# A minibinder against a DUF7716 protein

The target is a DUF7716 domain-containing protein from Pseudonocardiaceae, possibly one domain of it: MTGTDEARPWLTTWGEVLGALPSLRRSDMVCFGSGPSSPGDGCLVADSADLDEDEDVPPEAAERDWNTALLKEEIEDILGNLRQQIGDPSTELTLRAIAYFVDHDAFLTVG

The starting binder has 64 residues: SLAPLFEVARLFKSQNAFRLVANYARRNGRSPEDVAEEILEVIRREPDPEERKKAIRKLRRALL

Predicted starting complex, target first:
């Protein structure tokens, strides 16, 4: 089952999401409490097209106090920036770049 | 003028922003420059950094 085939919202982990990233829907977003530190950290994939205009996250994320979100495209932008610096970054470095972006609203510089 | 589109791309922190705005404008019979300027107006009205991030995310959602 790919990320496109999973029902939304999809309760999962960052490791699963990063592995499924190419098959996520164009409008998907990843909801979480704090920036990830390990592939086992929990997150929730929601279709942003399902949100009301004034909602930041779906109720399933909000009830978990998961009020932070990144669009699929935002995650791809972070990865694209990282890959310009390191051609094949590890999962751990990828998570670090995502967490850094969440905490600093900036791309991680490596080297 | 492409200047508004480059500024949107800078604020979105995204290489894909130019294509996103252009495709949306074409679907809606709008000038890409005019769409980009409207996007910039929405972003500029949000002085708080956290609300600005939310506004940008909502704009990116709307352009999809």
């Amino acid at each position: 089952m790919t990320g496109t085939d999973e029902a939304r919202p999809w309760l999962t982990t960052w490791g699963e999401v990063l592995g499924a990233l190419p098959s996520l829907r164009r409008s998907d977003m990843v909801c979480f409490g704090s920036g990830p530190s390990s592939p086992g950290d929990g997150c929730l994939v929601a279709d942003s097209a399902d949100l009301d205009e004034d909602e930041d996250v779906p109720p399933e994320a909000a009830e978990r106090d998961w009020n932070t979100a990144l669009l699929k495209e935002e995650i791809e932008d972070i990865l694209g920036n990282l890959r310009q610096q390191i051609g094949d970054p590890s999962t751990e470095l990828t998570l670090r770049a995502i967490a850094y972006f969440v905490d600093h609203d900036a791309f991680l510089t490596v080297g | 003028s492409l200047a508004p589109l480059f500024e949107v791309a800078r604020l979105f922190k995204s290489q894909n922003a130019f294509r996103l705005v252009a495709n949306y404008a074409r679907r809606n019979g709008r000038s890409p420059e005019d769409v980009a300027e409207e996007i910039l107006e929405v972003i500029r009205r949000e002085p708080d950094p956290e609300e600005r991030k939310k506004a940008i995310r909502k704009l990116r959602r709307a352009l999809l």

The target's site combines nonpolar side chains, including M29, L71, F101 and F107, with the acidic D56, E73, E74, D77 and D105. The binder meets it mainly with its fourth helix, its C-terminus and the loop after its first helix. All structures and binding outcomes here are computed, not measured. Each step makes one or more swaps in the parent, the best design so far, and is compared with it.

## The fourth helix and the first loop

Step 1 swaps R to W at position 61. The arginine lies against the target's S48, L51 and L71 and hydrogen-bonds to the backbone of E55. The variant is predicted to bind much more weakly. It has no reliable placement on the target, perhaps because the rigid indole is too broad for this space.

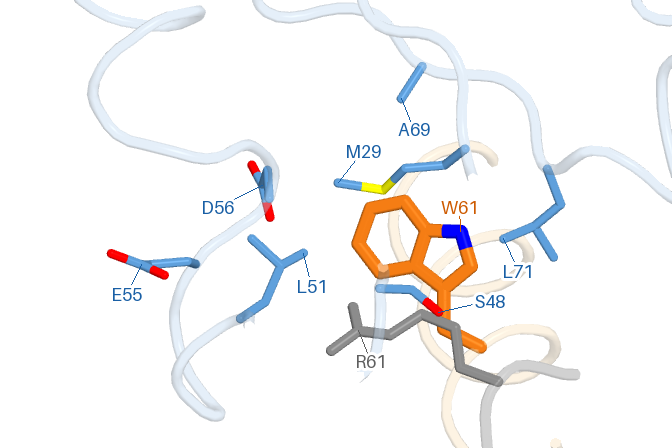
R to W at position 61 near the target's S48, L51 and L71, with the old side chain gray, the new one orange and target residues blue. Throughout, dashed lines are the polar contacts of just the one model drawn; only those that persist from model to model count as bonds in the text.

Step 2 swaps F to L at position 12 and K to F at position 13. F12 has no persistent target contact, while K13 rests against the target's F101, F107 and D105, forming a salt bridge with the last. Computed binding goes down sharply, and the docking becomes uncertain. Losing the salt bridge is a plausible cause, though the swaps are not separated.

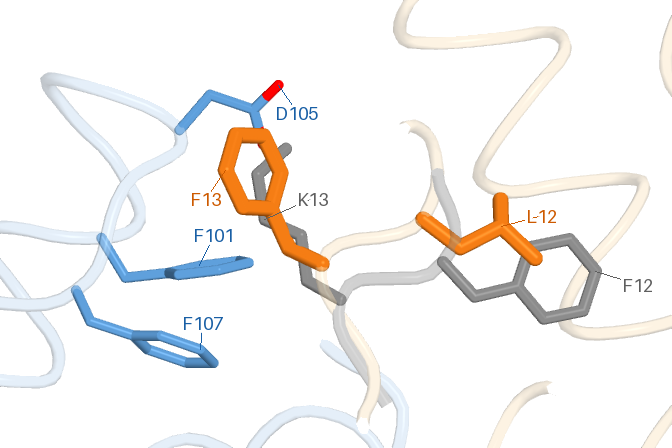
K to F at position 13 and F to L at 12, with the target's F101, D105 and F107.

## The C-terminus and the helix leading to it

Step 3 swaps L to F at position 64. This terminal leucine touches the target's R26 and S27, and its backbone hydrogen-bonds to R26. The result is far inferior by the score, with no dependable complex. A flat ring may fit this loop less well than a branched aliphatic chain.

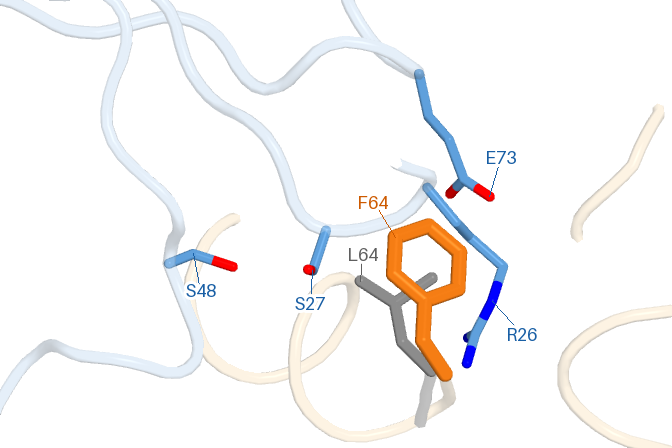
L to F at position 64, overlaid on the parent's pose, near the target's R26 and S27.

Step 4 swaps K to H at position 58 and L to Y at position 64. K58 pairs with the target's D56 and hydrogen-bonds to the backbone of E53, and L64 lies against R26 and S27. The variant is expected to be a weaker binder, and its position is uncertain. Either the shorter, mostly neutral histidine or the terminal ring could be responsible.

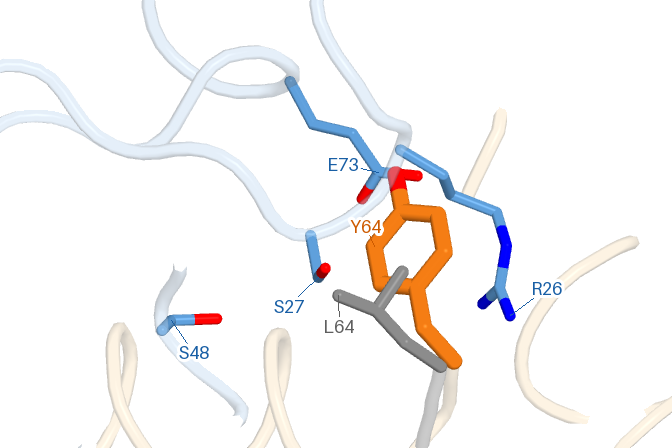
L to Y at position 64, overlaid on the parent's pose, near the target's R26 and S27.

## Along the acidic side chains

Step 5 swaps S to T at position 14 and K to L at position 54. S14 hydrogen-bonds to the target's D77, and K54 forms a salt bridge with D56. The pair is predicted to bind far more weakly, without a convincing binding mode. Leucine cannot pair with a carboxylate, and threonine's extra methyl may also crowd the loop.

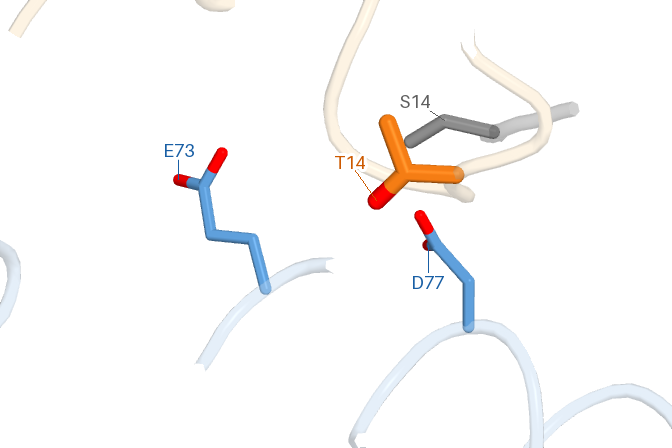
S to T at position 14, overlaid on the parent's pose, with the target's E73 and D77.

Step 6 swaps only K to T at position 54, where the lysine both touches and charge-pairs with the target's D56. Computed binding goes down. Threonine hardly reaches D56, and the binder's R60 also loses contact with the target's L71. This suggests that position 54 needs length and positive charge.

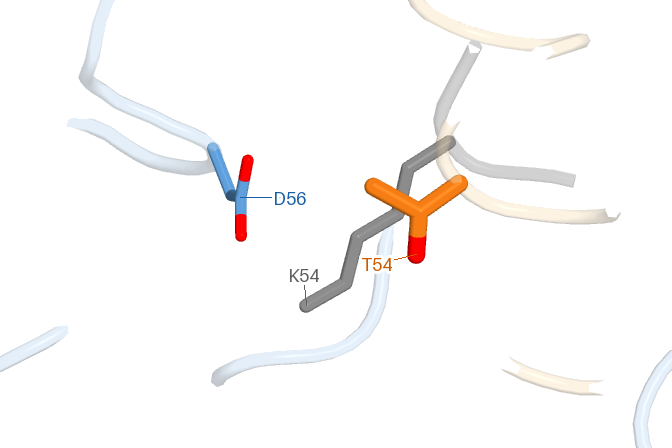
K to T at position 54, with the target's D56.

Step 7 swaps R to T at position 60 and L to M at position 64. R60 lies on the target's L71 and forms salt bridges with E73 and D77, while L64 meets R26 and S27. By the score, the variant is greatly inferior, and no trustworthy arrangement emerges. Removing a cation from this acidic cluster is a likely cost, although methionine may contribute.

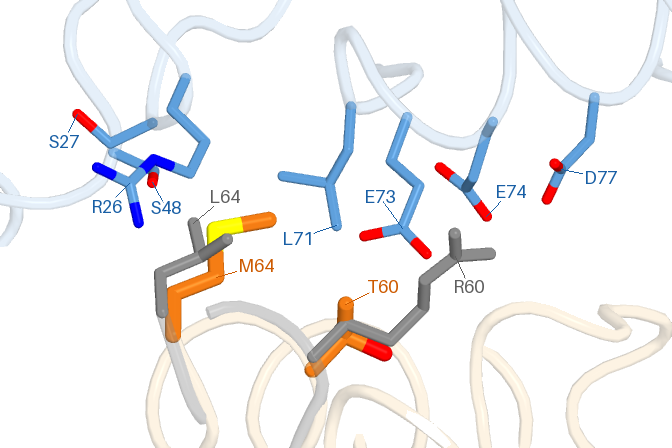
R to T at position 60 and L to M at 64, with the target's R26, S27, E73 and D77.

Step 8 swaps S to N at position 14 and R to K at position 57. S14 bonds to the target's D77, while R57 touches L71, bonds to the backbone of A69 and pairs with E74. A much weaker binder is expected, with no well-defined docking. Since the charge is preserved, shape or hydrogen-bond geometry at either position may be the cause.

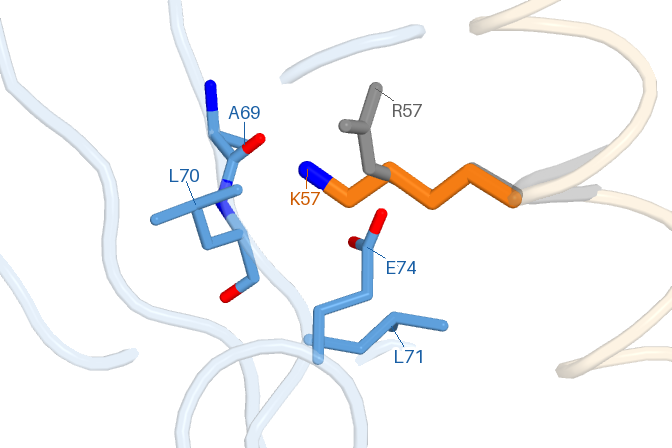
R to K at position 57, overlaid on the parent's pose, with the target's A69, L71 and E74.

## Around the aromatic patch and the target's loops

Step 9 swaps K to L at position 53 and L to F at position 64. K53 leans on the target's D105, and L64 on R26 and S27. Computed binding drops steeply, leaving the complex poorly defined. F64 alone does the same, so little can be learned about L53.

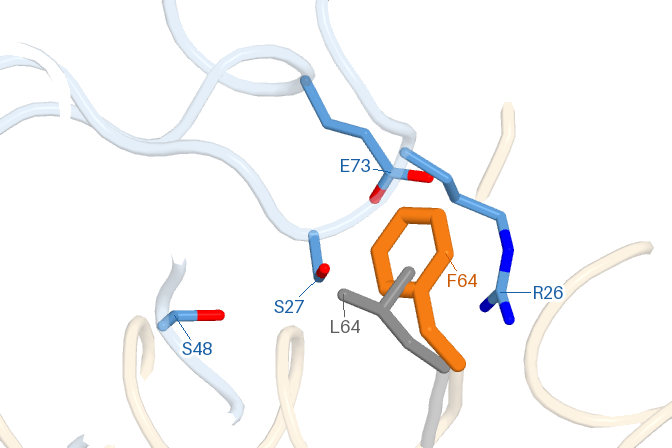
L to F at position 64, overlaid on the parent's pose, beside the target's R26 and S27.

Step 10 swaps K to Y at position 13 and R to H at position 61. K13 spans the target's F101, D105 and F107, while R61 reaches S48, L51, E55 and L71. This design is predicted to bind much more weakly and finds no clear seat. Both swaps replace a flexible cation with a ring, and either could spoil the fit.

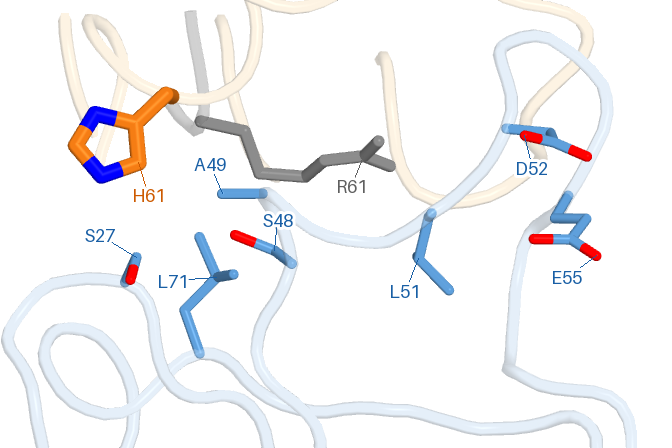
R to H at position 61, with the target's S48, L51, E55 and L71.

Step 11 swaps F to K at position 12 and L to F at position 64. F12 makes no lasting target contact, and L64 touches the target's R26 and S27. The outcome is far inferior by the score, with the binder's placement unresolved. F64 is enough to account for this and masks any effect of K12.

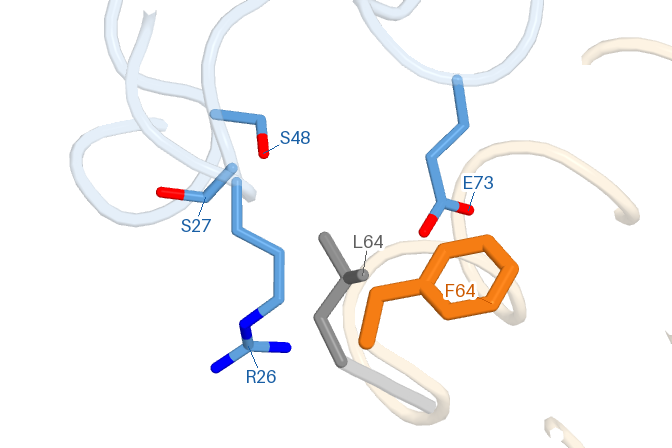
L to F at position 64, superposed on the parent's pose, with the target's R26 and S27.

## Beside the target's L71

Step 12 swaps R to K at position 60 and R to I at position 61. Both arginines touch the target's L71; R60 also pairs with E73 and D77, and R61 reaches S48, L51 and E55. The variant is predicted to bind more tightly and becomes the parent.

K60 stays on L71 and now pairs with the target's E73 and E74, while I61 sits against S48 and L71. The binder's S14 gains a hydrogen bond to E73, and its K58 one to the backbone of E55. A compact nonpolar group probably suits L71 while lysine preserves the neighboring charge, but neither swap can be credited alone.

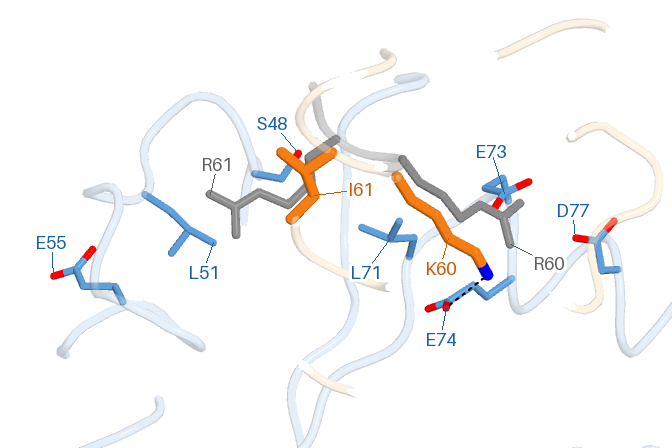
R to K at position 60 and R to I at 61, with the target's S48, L71, E73 and E74.

## The acidic margins

Step 13 swaps N to S at position 16 and K to L at position 53. N16 only grazes the target's E73 and D77, and K53 rests on D105. Computed binding falls a long way. Yet S16 hydrogen-bonds to E73 and L53 still touches D105, so the contacts do not explain the loss. Removing positive charge near D105 is one possibility.

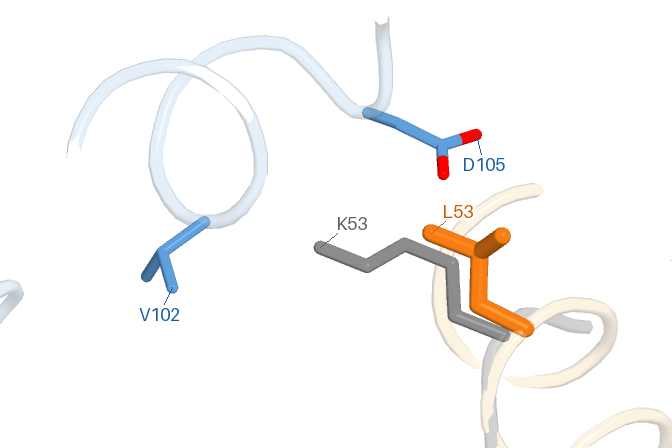
K to L at position 53, with the target's V102 and D105.

Step 14 swaps K to D at position 58, whose lysine hydrogen-bonds to the backbone of the target's E55. The variant is expected to be a far weaker binder and cannot be docked reliably. Aspartate cannot donate that bond and is probably repelled by the acidic loop.

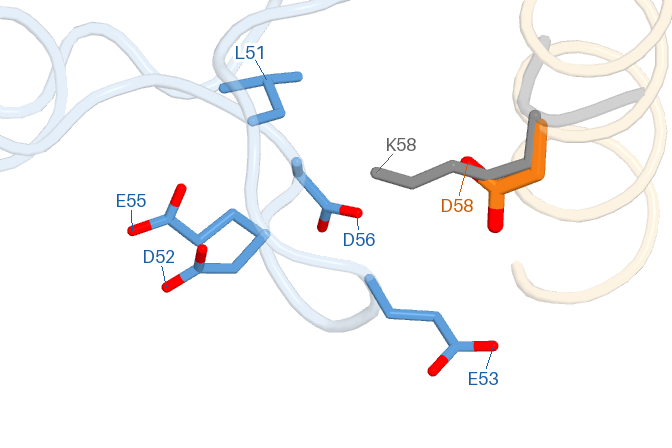
K to D at position 58, with the target's D52, E53, E55 and D56.

Step 15 swaps K to E at position 13 and K to R at position 60. K13 pairs with the target's D105 beside F101 and F107, and K60 with E73 and E74. The design is much inferior by the score, with no settled binding mode. Reversing the charge next to D105 seems the likelier cause, as the starting design accommodates R60.

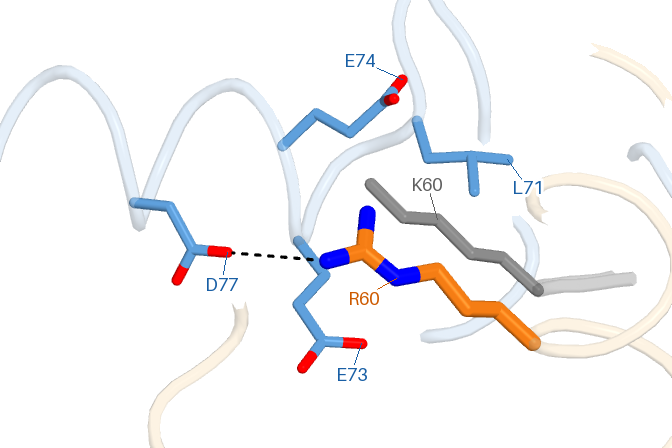
K to R at position 60, with the target's L71, E73 and E74.

## The target's strands and neighboring polar groups

Step 16 swaps R to F at position 57. The arginine touches the target's A69 and L71, bonds to the A69 backbone and pairs with E74. Computed binding goes up, and F57 is carried forward.

The ring lies against the target's M29, A69, L70 and L71, and the binder's K58 gains a hydrogen bond to the backbone of D52. Covering this nonpolar strand surface apparently outweighs the lost polar bonds.

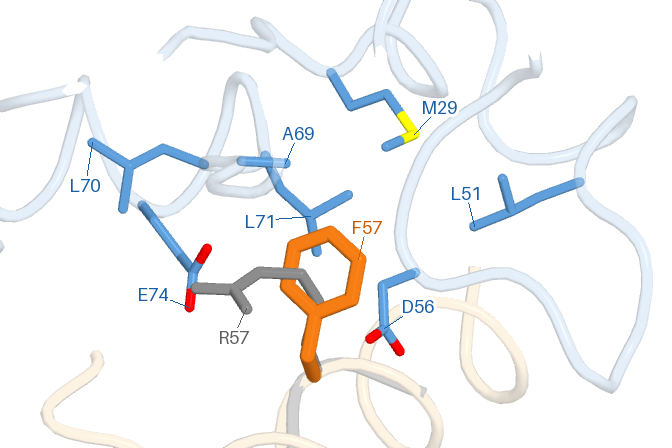
R to F at position 57, with the target's M29, A69, L70 and L71.

Step 17 swaps S to K at position 14 and Q to G at position 15. Both residues hydrogen-bond to the target's D77, Q15 through its backbone. Much weaker binding is predicted.

K14 forms a salt bridge with D77, but G15 keeps no stable contact. The binder's K13 also loses the target's F107, K53 loses D105, and K58 loses its bond to E53. A longer side chain or a more flexible backbone may shift the loop and unsettle the wider interface.

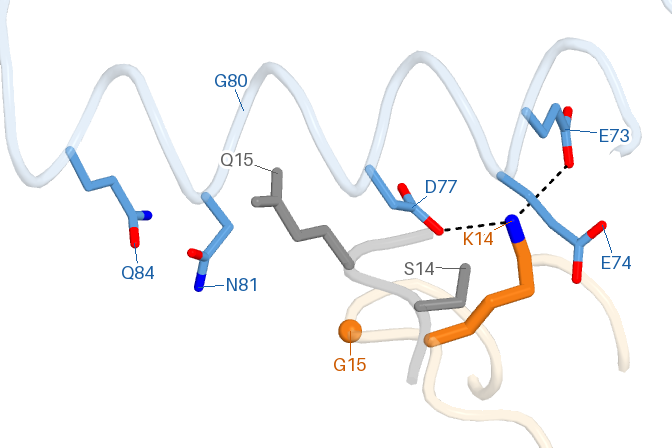
S to K at position 14 and Q to G at 15, with the target's E73 and D77.

Step 18 swaps K to V at position 58. In this parent the lysine hydrogen-bonds to the backbone of the target's D52, E53 and E55. A much weaker binder is expected, and its placement is doubtful. Valine has no side-chain donor, which suggests, as aspartate does, that this loop needs the lysine's ammonium group.

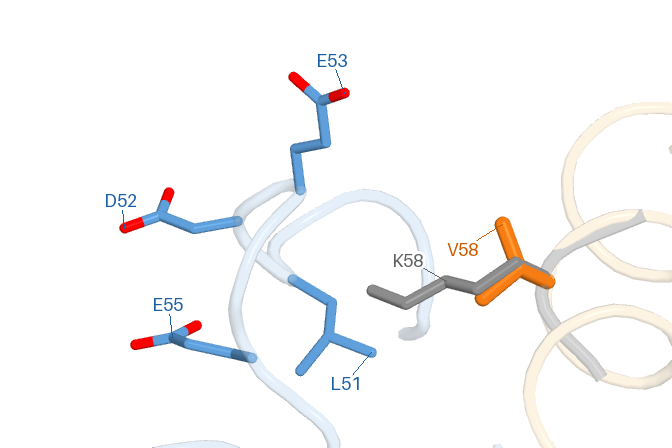
K to V at position 58, overlaid on the parent's pose, with the target's D52, E53 and E55.

Step 19 swaps F to L at position 12 and Q to S at position 15. F12 has no regular target contact, and the backbone of Q15 bonds to the target's D77. The variant is superior by the score, and both swaps are kept.

S15 now bonds to D77 through both backbone and side chain, while the binder's S14 gives up its bond to that residue. L12 still makes no consistent contact. The new hydroxyl is a plausible source of the gain, though an indirect effect of L12 remains possible.

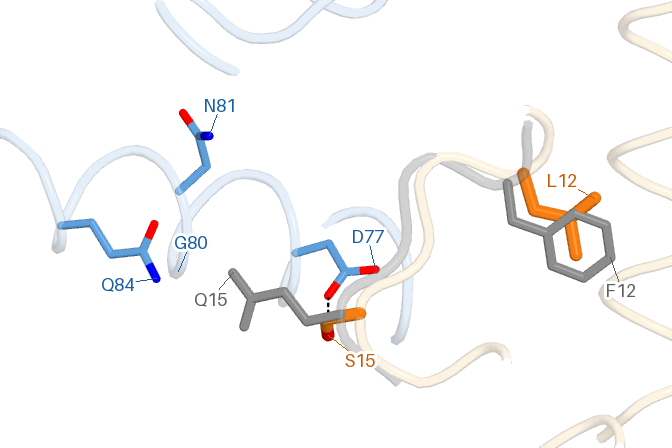
Q to S at position 15 and F to L at 12, with the target's D77.

## What the site asks of a binder

The best design comes from step 19 and carries L12, S15, F57, K60 and I61: SLAPLFEVARLLKSSNAFRLVANYARRNGRSPEDVAEEILEVIRREPDPEERKKAIFKLKIALL

It is predicted to bind far more tightly than the starting design, with a confidently modelled interface.

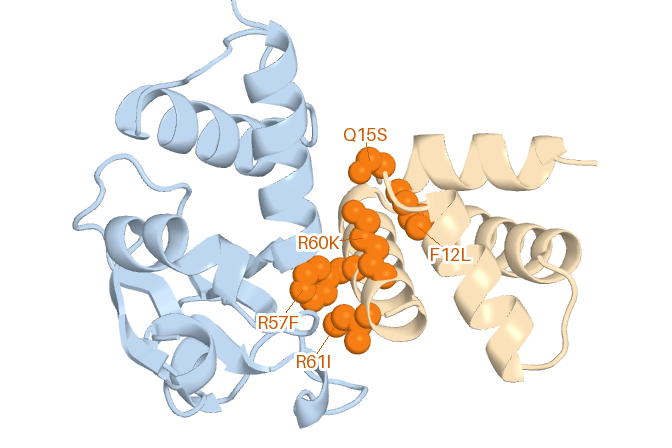
The final complex, with the target pale blue, the binder pale orange and the side chains that differ from the start as orange spheres.

The predictions favor a nonpolar center: phenylalanine at binder position 57 over the target's M29 and A69 to L71, and isoleucine at 61 against S48 and L71. Around it they favor lysines, with 13 at D105 and the aromatic patch, 53 beside D105, 54 at D56, 58 at the backbone of D52, E53 and E55, and 60 at E74. Small hydroxyl side chains at 14 and 15 suit the target's E73 and D77, and leucine at 64 suits the loop at R26 and S27. The binder's R19 remains near the like charge of the target's R26, with an untested effect.

The predictions argue against tryptophan at 61, phenylalanine at 64, threonine at 54, and acidic or nonpolar side chains at 58. Replacing K13 or S14 also looks unfavorable, although that evidence comes only from paired swaps.